Engineer: Here are the two sequences we start from. The target is an aminopeptidase from Gammaproteobacteria, possibly just one domain of it.
Target: MGVSQPAKFGEDWSDERVRGYLDRQPPAGDNADFHVLYTAYKHMRADDFARFLGYFLEAGRDIEARNADGQRLRDVIASHPQSAAFVQLLDDTAA
The binder is an antibody Fv, a heavy chain (H:) and a light chain (L:).
Starting design: VH: QVQLQQSGPELVKPGVSVKISCKASGYTFTDYAMYWVKQRPGQGLEWIGWIPPANGDTKYNEKFKGKATLTADTSSSTASMQLSSLTSEDSAVYFCARGEGAAMSYWGQGTSVTVSS VL: DIVLTQSPASLAVSLGQRATISCRASESVTFSDFILMNWYQQKPGQPPKLLIYRASDLQSGIPARFSGSGSRTDFTLTINPVEADDVATYYCQQYRKHPYTFGSGTKLEIK

Co-folded model of the target and the binder:
């Protein structure tokens, strides 16, 4: 199939799109703040995630939120490939 | 018109518990977190904690863990705070406040709790 | 916990003059371009009322004679000109980190 338009690779997300991740609903029993952090991590580039973290703090959300295993997002992603920029952002948010 | 109506004043003896209610109206109760704040006479404001009514993922100031228990009843649009094992240090005015994010833009009228020794 | 120290603890200001209230944080309350500081007014016998959010943004319905500035650790609330209706205690509040904390308060009086 010929691509009539190139993919919009590398395009920065709008403020509305980034902020909208605060509204992602967790599965039953999951911590809401952990869920939105993890969902944003999975879908965003580091630059967009940095902006998301600012909105996250403005919304009163808890950067130290833990999943059912007692882990923060920082703990979960520390071993993920290519997570270094996100780990630094989480550390800067918590500092 | 957003309104937060708190229960009336309490005069109690040391060692009992009280429950303060905060009835919300004029907005969708489950869309906003409810904050609780303590003010002792002649002193400043202390953040007790907050509760998002939809899921109950309550967060407490560590100073108030074991003292305060926050709950929310979505069927009656009422947030409540129970204060246990009261002492004279618990005598204060207690406020509920609705967050616009972390900005507490709507406040209840306050509930005075007096613990007489 | 982030400690917010306000100065002065009280001040008396003539009608029509400028009042300046300072709040200093024990650690930065800024993240990137986000400045996570609010100001509240509490009139005698009333609950607190939000004046300023994000250090400098005026809440809806608050008169423009209130203004806020600052970043990182040093913040200022300015009331200019002071009116009789401004007799109150003013509190800064940070939301950079849990637990949220309030400043020690500044009582404004008319002399």
């Amino acid at each position: 199939m010929g691509v009539s338009q190139p993919a919009k690779f590398g395009e920065d997300w709008s403020d509305e799109r980034v902020r909208g991740y605060l509204d992602r609903q967790p599965p039953a029993g999951d911590n809401a703040d952990f869920h939105v952090l993890y969902t944003a991590y999975k879908h965003m580039r580091a630059d967009d995630f940095a902006r998301f973290l600012g909105y996250f703090l403005e919304a009163g959300r808890d950067i130290e939120a833990r999943n059912a295993d007692g882990q923060r997002l920082r703990d979960v992603i520390a071993s993920h490939p290519q997570s270094a920029a996100f780990v630094q952002l989480l550390d800067d948010t918590a500092a | 018109q957003v309104q937060l109506q708190q229960s009336g004043p309490e005069l109690v003896k040391p060692g009992v518990s009280v429950k303060i209610s905060c009835k919300a109206s004029g907005y969708t109760f489950t869309d906003y977190a409810m904050y609780w704040v303590k003010q002792r006479p002649g002193q400043g404001l202390e953040w007790i904690g907050w509760i998002p009514p939809a899921n109950g993922d309550t967060k407490y100031n560590e100073k108030f863990k074991g003292k305060a228990t926050l709950t929310a009843d979505t069927s009656s649009s009422t947030a409540s705070m129970q204060l246990s094992s009261l002492t004279s240090e618990d005598s204060a005015v207690y406020f509920c406040a609705r967050g616009e994010g972390a900005a507490m833009s709507y406040w209840g009228q306050g509930t005075s709790v007096t613990v007489s020794s | 916990d982030i400690v917010l120290t306000q100065s002065p603890a009280s001040l008396a200001v003539s009608l029509g003059q400028r009042a300046t209230i300072s709040c200093r944080a024990s650690e930065s309350v800024t993240f990137s371009d986000f400045i996570l500081m609010n100001w509240y007014q509490q009139k005698p016998g009333q609950p607190p009322k939000l004046l300023i959010y994000r250090a400098s943004d005026l809440q809806s319905g608050i008169p423009a004679r209130f203004s806020g500035s600052g970043s990182r650790t040093d913040f200022t609330l300015t009331i200019n000109p002071v009116e009789a209706d401004d007799v109150a205690t003013y509190y800064c509040q940070q939301y950079r980190k849990h637990p949220y904390t309030f400043g020690s308060g500044t009582k404004l009086e008319i002399k």
Where do they meet?

Analyst: Residues are numbered sequentially along each chain. The target's site is mostly helical, running through A32 and D33, A50 to E58, and D92 to A94, with loop residues such as N31, G60, R61, D62 and A95 between and beside the helices. On the heavy chain, H:K59 forms a salt bridge with target D62, H:D57 sits against N31 and hydrogen-bonds to the backbone of A32, and H:A102 pairs backbone to backbone with E58. The light chain brings L:F31, L:F34, L:L36 and L:Y95 against the helices, L:R54 to E58, and L:R96, L:K97, L:H98 and L:Y100 to target backbone. All of this, structures and binding outcomes alike, is computed from predictions; nothing has been measured.

Engineer: Then the starting design is the reference. Round one is L:L36G, in CDR-L1. Does it raise predicted binding?

Analyst: It doesn't; it lowers it by a large margin, and the reference stays. L:L36 lies against target L57 and E58. With glycine there, the model no longer places the binder with confidence. Glycine has no side chain to cover L57, which probably explains the loss.

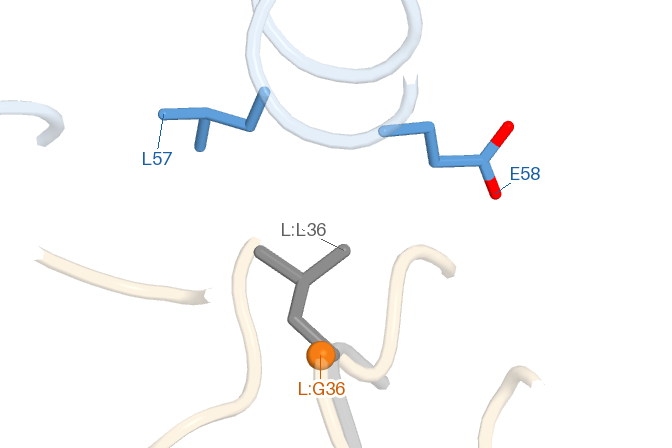
L:L36G, laid onto the earlier design's pose: old side chain gray, new one orange, target L57 and E58 blue. The close-ups each come from a single predicted structure, whose polar contacts are dashed; the text follows the consensus of the predictions, so the two can differ.

Engineer: Next, L:K97R in CDR-L3. Does this swap affect how the binder is predicted to bind?

Analyst: It doesn't appear to, so the reference keeps its lysine. The lysine side chain hydrogen-bonds to the backbone of target A95; the arginine bonds to the backbone of A94 instead and still rests against A95. Both are long and positively charged, so one likely stands in for the other.

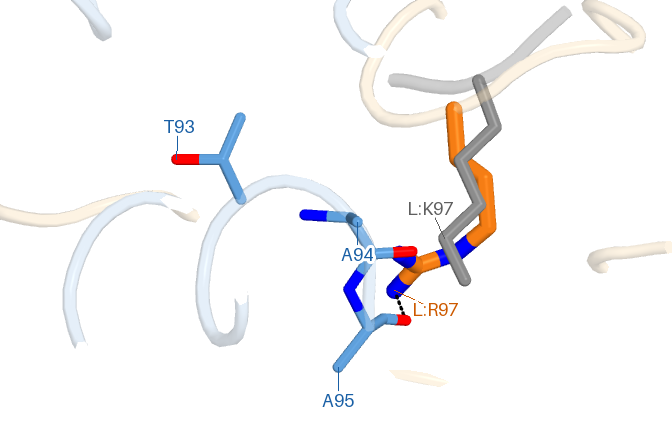
L:K97R beside target T93, A94 and A95.

Engineer: L:R54Q, in CDR-L2. Rate it: helps, hurts or neutral?

Analyst: Hurts, by the prediction, and it is set aside. L:R54 forms a salt bridge with target E58. Glutamine still hydrogen-bonds to E58 but carries no charge, and losing that attraction is the likely cost.

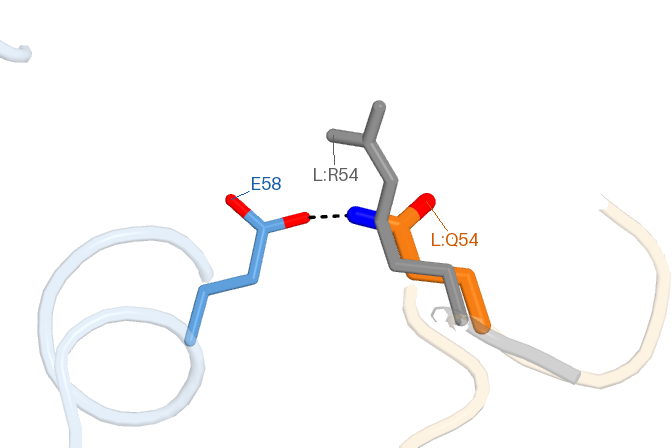
L:R54Q beside target E58.

Engineer: Three swaps together this round: H:D31K, L:K97R and L:H98F. Do they raise predicted binding?

Analyst: They do, and all three carry forward into a new reference. H:31 has no steady target contact before or after. L:R97 bonds to the backbone of A94 and A95. At L:98, histidine's bond to the backbone of G60 goes, and phenylalanine lies against R61 and D62. L:K97R was flat alone, so the gain probably needs one or both of the other swaps, but this round can't say which.

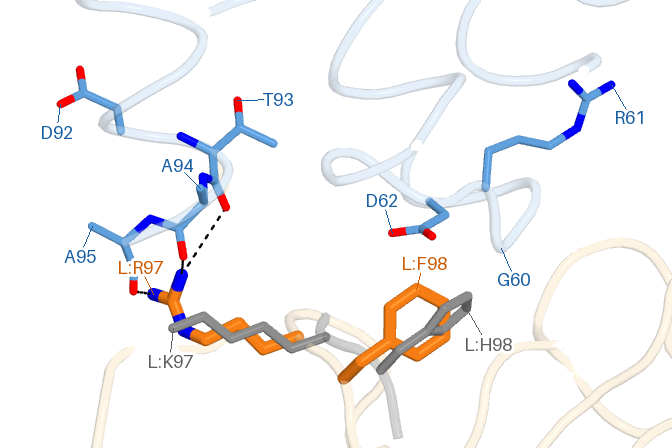
L:K97R and L:H98F, with target residues from G60 to D62 and D92 to A95.

Engineer: On that reference, H:A54E in CDR-H2. Does it change the predicted binding?

Analyst: It doesn't appear to, and the reference stands. H:A54 has no steady partner on the target, and the glutamate only grazes Q25. A contact that slight probably adds little.

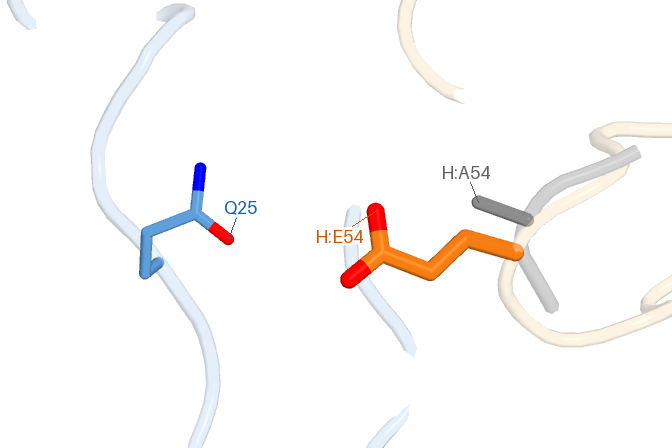
H:A54E beside target Q25.

Engineer: L:S32I, in CDR-L1. Helps, hurts or neutral?

Analyst: Helps, the model predicts, and the isoleucine is carried forward. L:S32 makes no steady contact, while L:I32 settles against target A50. L:F34 also gains contact with R51, though L:R97 loses its bonds to the backbone of A94 and A95. A greasy side chain against an alanine is a plausible source of the gain.

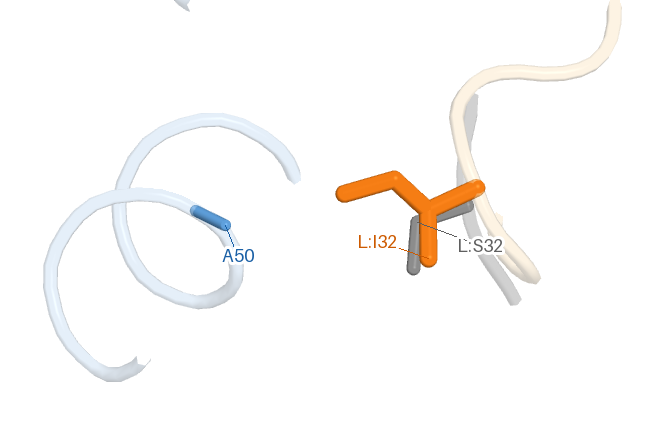
L:S32I beside target A50.

Engineer: Now L:Y100R, in CDR-L3. Does it raise predicted binding?

Analyst: It doesn't; predicted binding is flat, and tyrosine stays. The tyrosine makes only marginal contact with target G60, whereas the arginine side chain hydrogen-bonds to G60's backbone. H:N55 also gains a backbone pairing with A32, and L:R97 regains its bond to A94. These contacts don't explain why there is no gain.

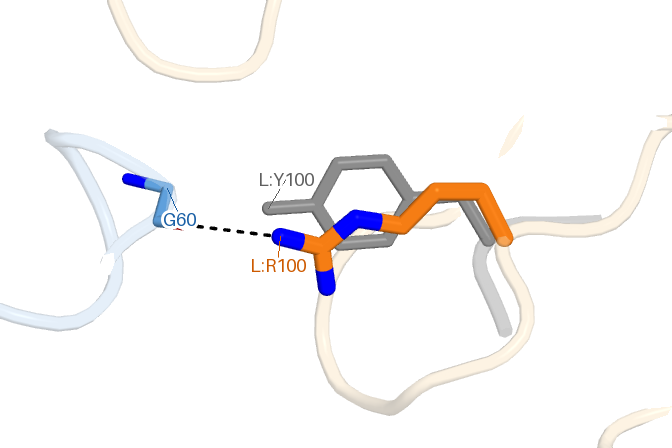
L:Y100R beside target G60.

Engineer: L:F31R, also in the light chain but in CDR-L1. Does it affect the predicted binding?

Analyst: It seems to: binding is predicted to weaken severely, so phenylalanine stays. L:F31 nestles among L53, G54, L57, D92 and T93 of the target. With arginine, the model finds no placement it trusts. A charged side chain is probably a poor replacement for an aromatic ring next to two leucines.

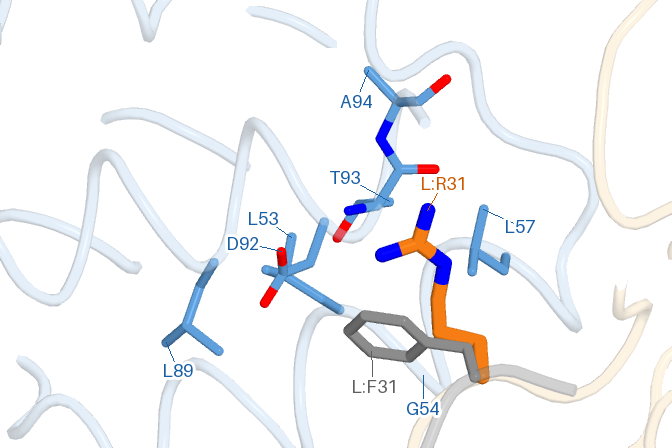
L:F31R, laid onto the earlier design's pose, near target L53, G54, L57, L89, D92, T93 and A94.

Engineer: Same position, L:F31N: smaller and uncharged. Your rating?

Analyst: Hurts, and the predicted loss is again large. The reference is unchanged. Asparagine keeps contact with target L57 and hydrogen-bonds to T93, but the contacts with L53, G54 and D92 are gone. One polar bond probably can't repay the lost aromatic surface.

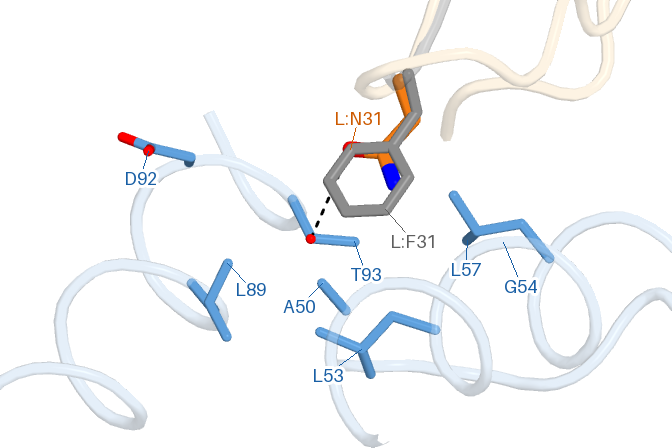
L:F31N near target A50, L53, G54, L57, L89, D92 and T93.

Engineer: Another triple: H:D57F, L:R96S and L:R97S. Does it raise predicted binding?

Analyst: It doesn't; it lowers it by a wide margin, and none of the three is kept. In the reference, L:R96 hydrogen-bonds to the backbone of D92 and T93, while H:D57 and L:R97 touch the target only lightly. All three replacements lack steady contacts, and the binder sits in a different pose. Short serines can't reach as arginines do, which may contribute, but the blame can't be divided among the swaps.

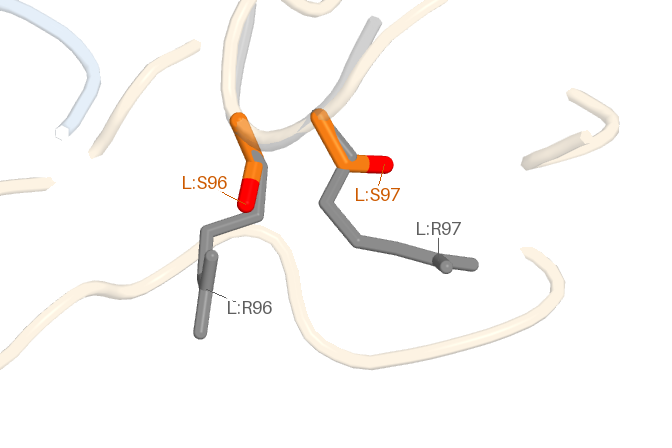
L:R96S and L:R97S, with the old binder laid onto the new pose; no target residue is close enough to be drawn.

Engineer: H:P52K, in CDR-H2. Does it affect how the binder is predicted to bind?

Analyst: It seems to: predicted binding improves, and the lysine joins the reference. H:P52 has no steady contact, but H:K52 forms a salt bridge with target D33. The H:W50 side chain also bonds to the backbone of G60, and L:R97 to that of A94 and A95. The new opposite-charge pair is the likeliest reason, even with target R61, a like charge, close by.

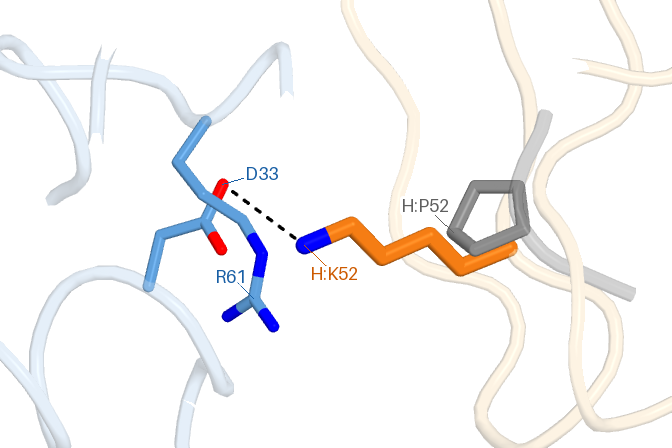
H:P52K beside target D33 and R61.

Engineer: Back to L:36, this time L:L36K. Helps, hurts or neutral?

Analyst: Hurts, with a large predicted loss; leucine stays. The lysine still touches target L57 and bonds to the backbone of G54, but contact with E58 is lost, both here and from L:F34. As with glycine, the greasy leucine surface is missing, and that is probably what counts beside L57.

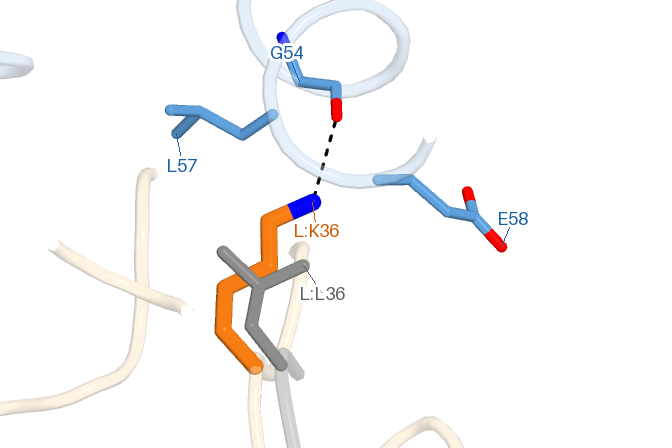
L:L36K beside target G54, L57 and E58.

Engineer: L:Y95R, in CDR-L3. Does it raise predicted binding?

Analyst: It doesn't; predicted binding drops, and the swap is dropped too. L:Y95 rests against target E58. The arginine side chain bonds to E58's backbone instead, and H:A102 loses its backbone pairing with the same residue. The lost aromatic contact may matter more than the added bond.

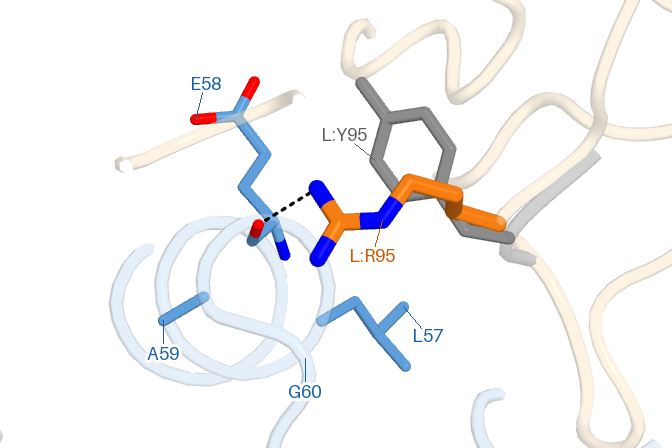
L:Y95R near target L57, E58, A59 and G60.

Engineer: L:R97L takes the charge off L:97. Does that affect predicted binding?

Analyst: It doesn't appear to, and the reference keeps arginine. The bonds to the backbone of A94 and A95 disappear, yet leucine lies against both alanines. Greasy contact probably makes up for the lost bonds.

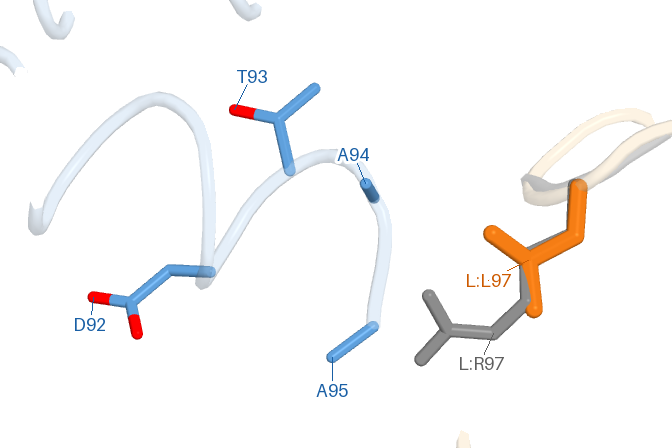
L:R97L beside target D92, T93, A94 and A95.

Engineer: H:Y35L, in CDR-H1. How do you rate it?

Analyst: Hurts, by the prediction, so tyrosine stays. H:Y35 only brushes target G60, and leucine has no steady contact. The wider losses are H:W50's bond to G60, H:A102's pairing with E58 and L:R96's contact with T93. Perhaps the smaller, non-aromatic side chain supports its neighbors less well.

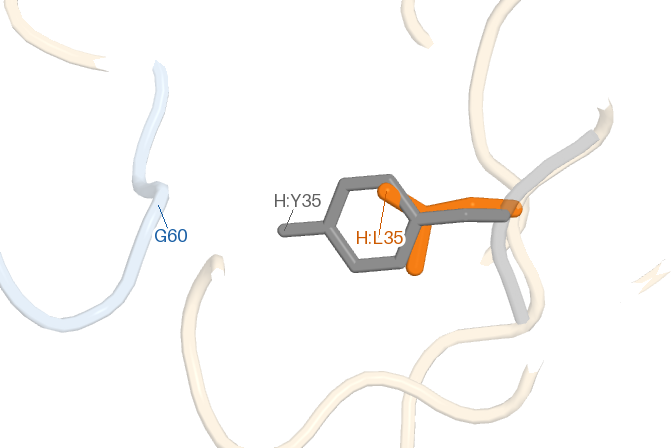
H:Y35L beside target G60.

Engineer: L:Y100R was tried before H:K52 came in. On the present reference, does it raise predicted binding?

Analyst: It doesn't; here it lowers it, and tyrosine remains. Arginine again bonds to the backbone of G60, but H:W50 loses its own bond there, H:A102 loses its pairing with E58, and L:F34 loses contact with R51. One new bond probably doesn't cover those losses.

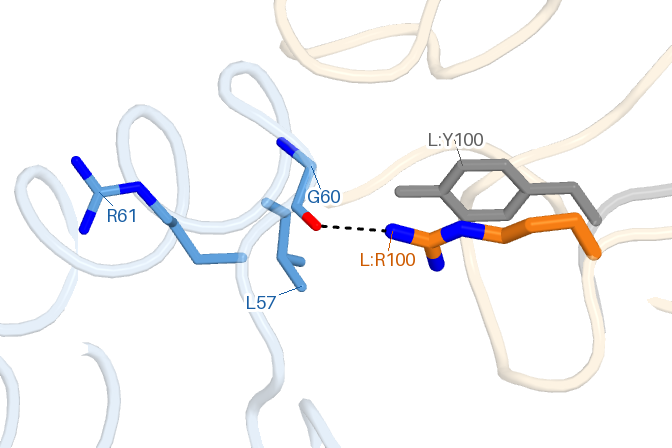
L:Y100R on the later reference, beside target L57, G60 and R61.

Engineer: L:R96Q, a swap at L:96 by itself. Does it affect predicted binding?

Analyst: It seems to: binding is predicted to weaken, and arginine is retained. Its bonds to the backbone of D92 and T93 give way to slight contacts with L57, D92 and T93. Contacts from H:D57 to N31, L:L36 to E58 and L:R97 to A95 go as well. Glutamine is shorter and uncharged, so it probably can't replace arginine's reach.

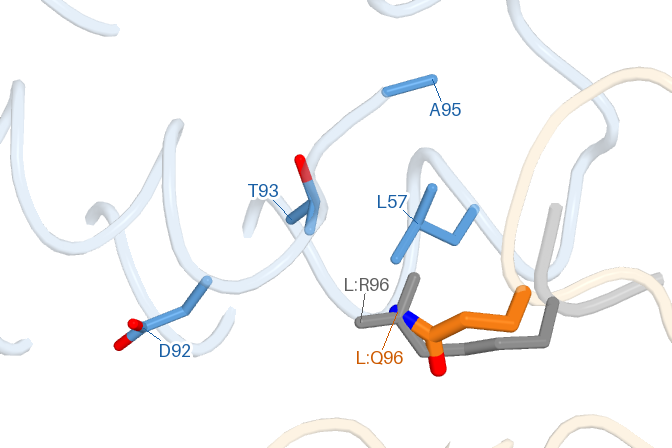
L:R96Q beside target L57, D92, T93 and A95.

Engineer: L:F34L, in CDR-L1. Helps, hurts or neutral?

Analyst: Hurts, the model predicts, and phenylalanine stays. L:F34 spans target R51, G54, Y55 and E58; leucine keeps only G54. L:L36 and L:Y95 also lose their contact with E58. Leucine is greasy but smaller and not aromatic, so it likely covers too little.

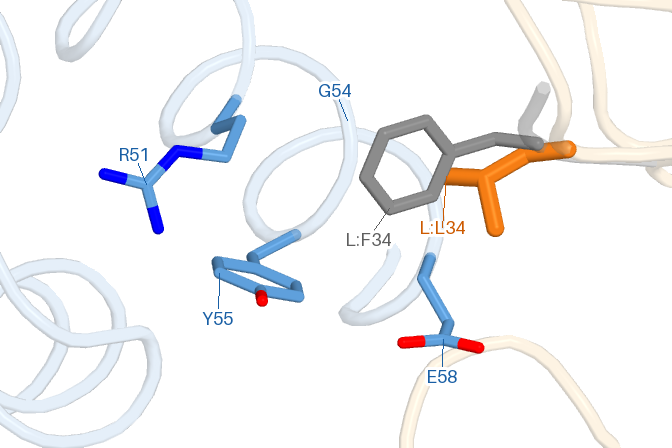
L:F34L beside target R51, G54, Y55 and E58.

Engineer: So which design finishes best?

Analyst: The reference set by H:P52K. It carries H:D31K, H:P52K, L:S32I, L:K97R and L:H98F, and is predicted to bind far better than the start.
Final design: VH: QVQLQQSGPELVKPGVSVKISCKASGYTFTKYAMYWVKQRPGQGLEWIGWIKPANGDTKYNEKFKGKATLTADTSSSTASMQLSSLTSEDSAVYFCARGEGAAMSYWGQGTSVTVSS VL: DIVLTQSPASLAVSLGQRATISCRASESVTFIDFILMNWYQQKPGQPPKLLIYRASDLQSGIPARFSGSGSRTDFTLTINPVEADDVATYYCQQYRRFPYTFGSGTKLEIK

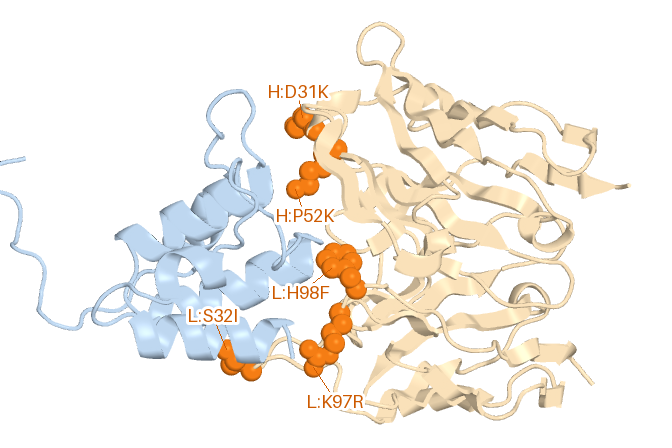
The whole final complex, target pale blue and binder pale orange, with the side chains that differ from the start as orange spheres.

Engineer: What does this target want from a binder?

Analyst: The predictions favor a greasy, largely aromatic light-chain core over the helices. L:31 wants phenylalanine, since arginine and asparagine both cost heavily. L:34 wants phenylalanine over leucine, L:36 wants leucine rather than glycine or lysine, and L:95 favors tyrosine over arginine. Isoleucine at L:32 adds useful contact with A50.

Around that core, charge pays where it meets its opposite: L:R54 with E58, and H:K52 with D33. H:K59 with D62 follows the same logic, but was never varied. L:96 favors arginine, which reaches the backbone of D92 and T93.

L:97 is tolerant: lysine, arginine and leucine come out about equal, and serine was tried only in a group. Phenylalanine at L:98 and lysine at H:31 came in together, so their separate worth is unknown, as is that of H:D57. Tyrosine is the safer choice at L:100, and at H:35 it beats leucine despite touching the target only slightly.

What to avoid is putting polar, charged or undersized side chains into the core, or counting one new hydrogen bond as a gain when it costs contacts elsewhere.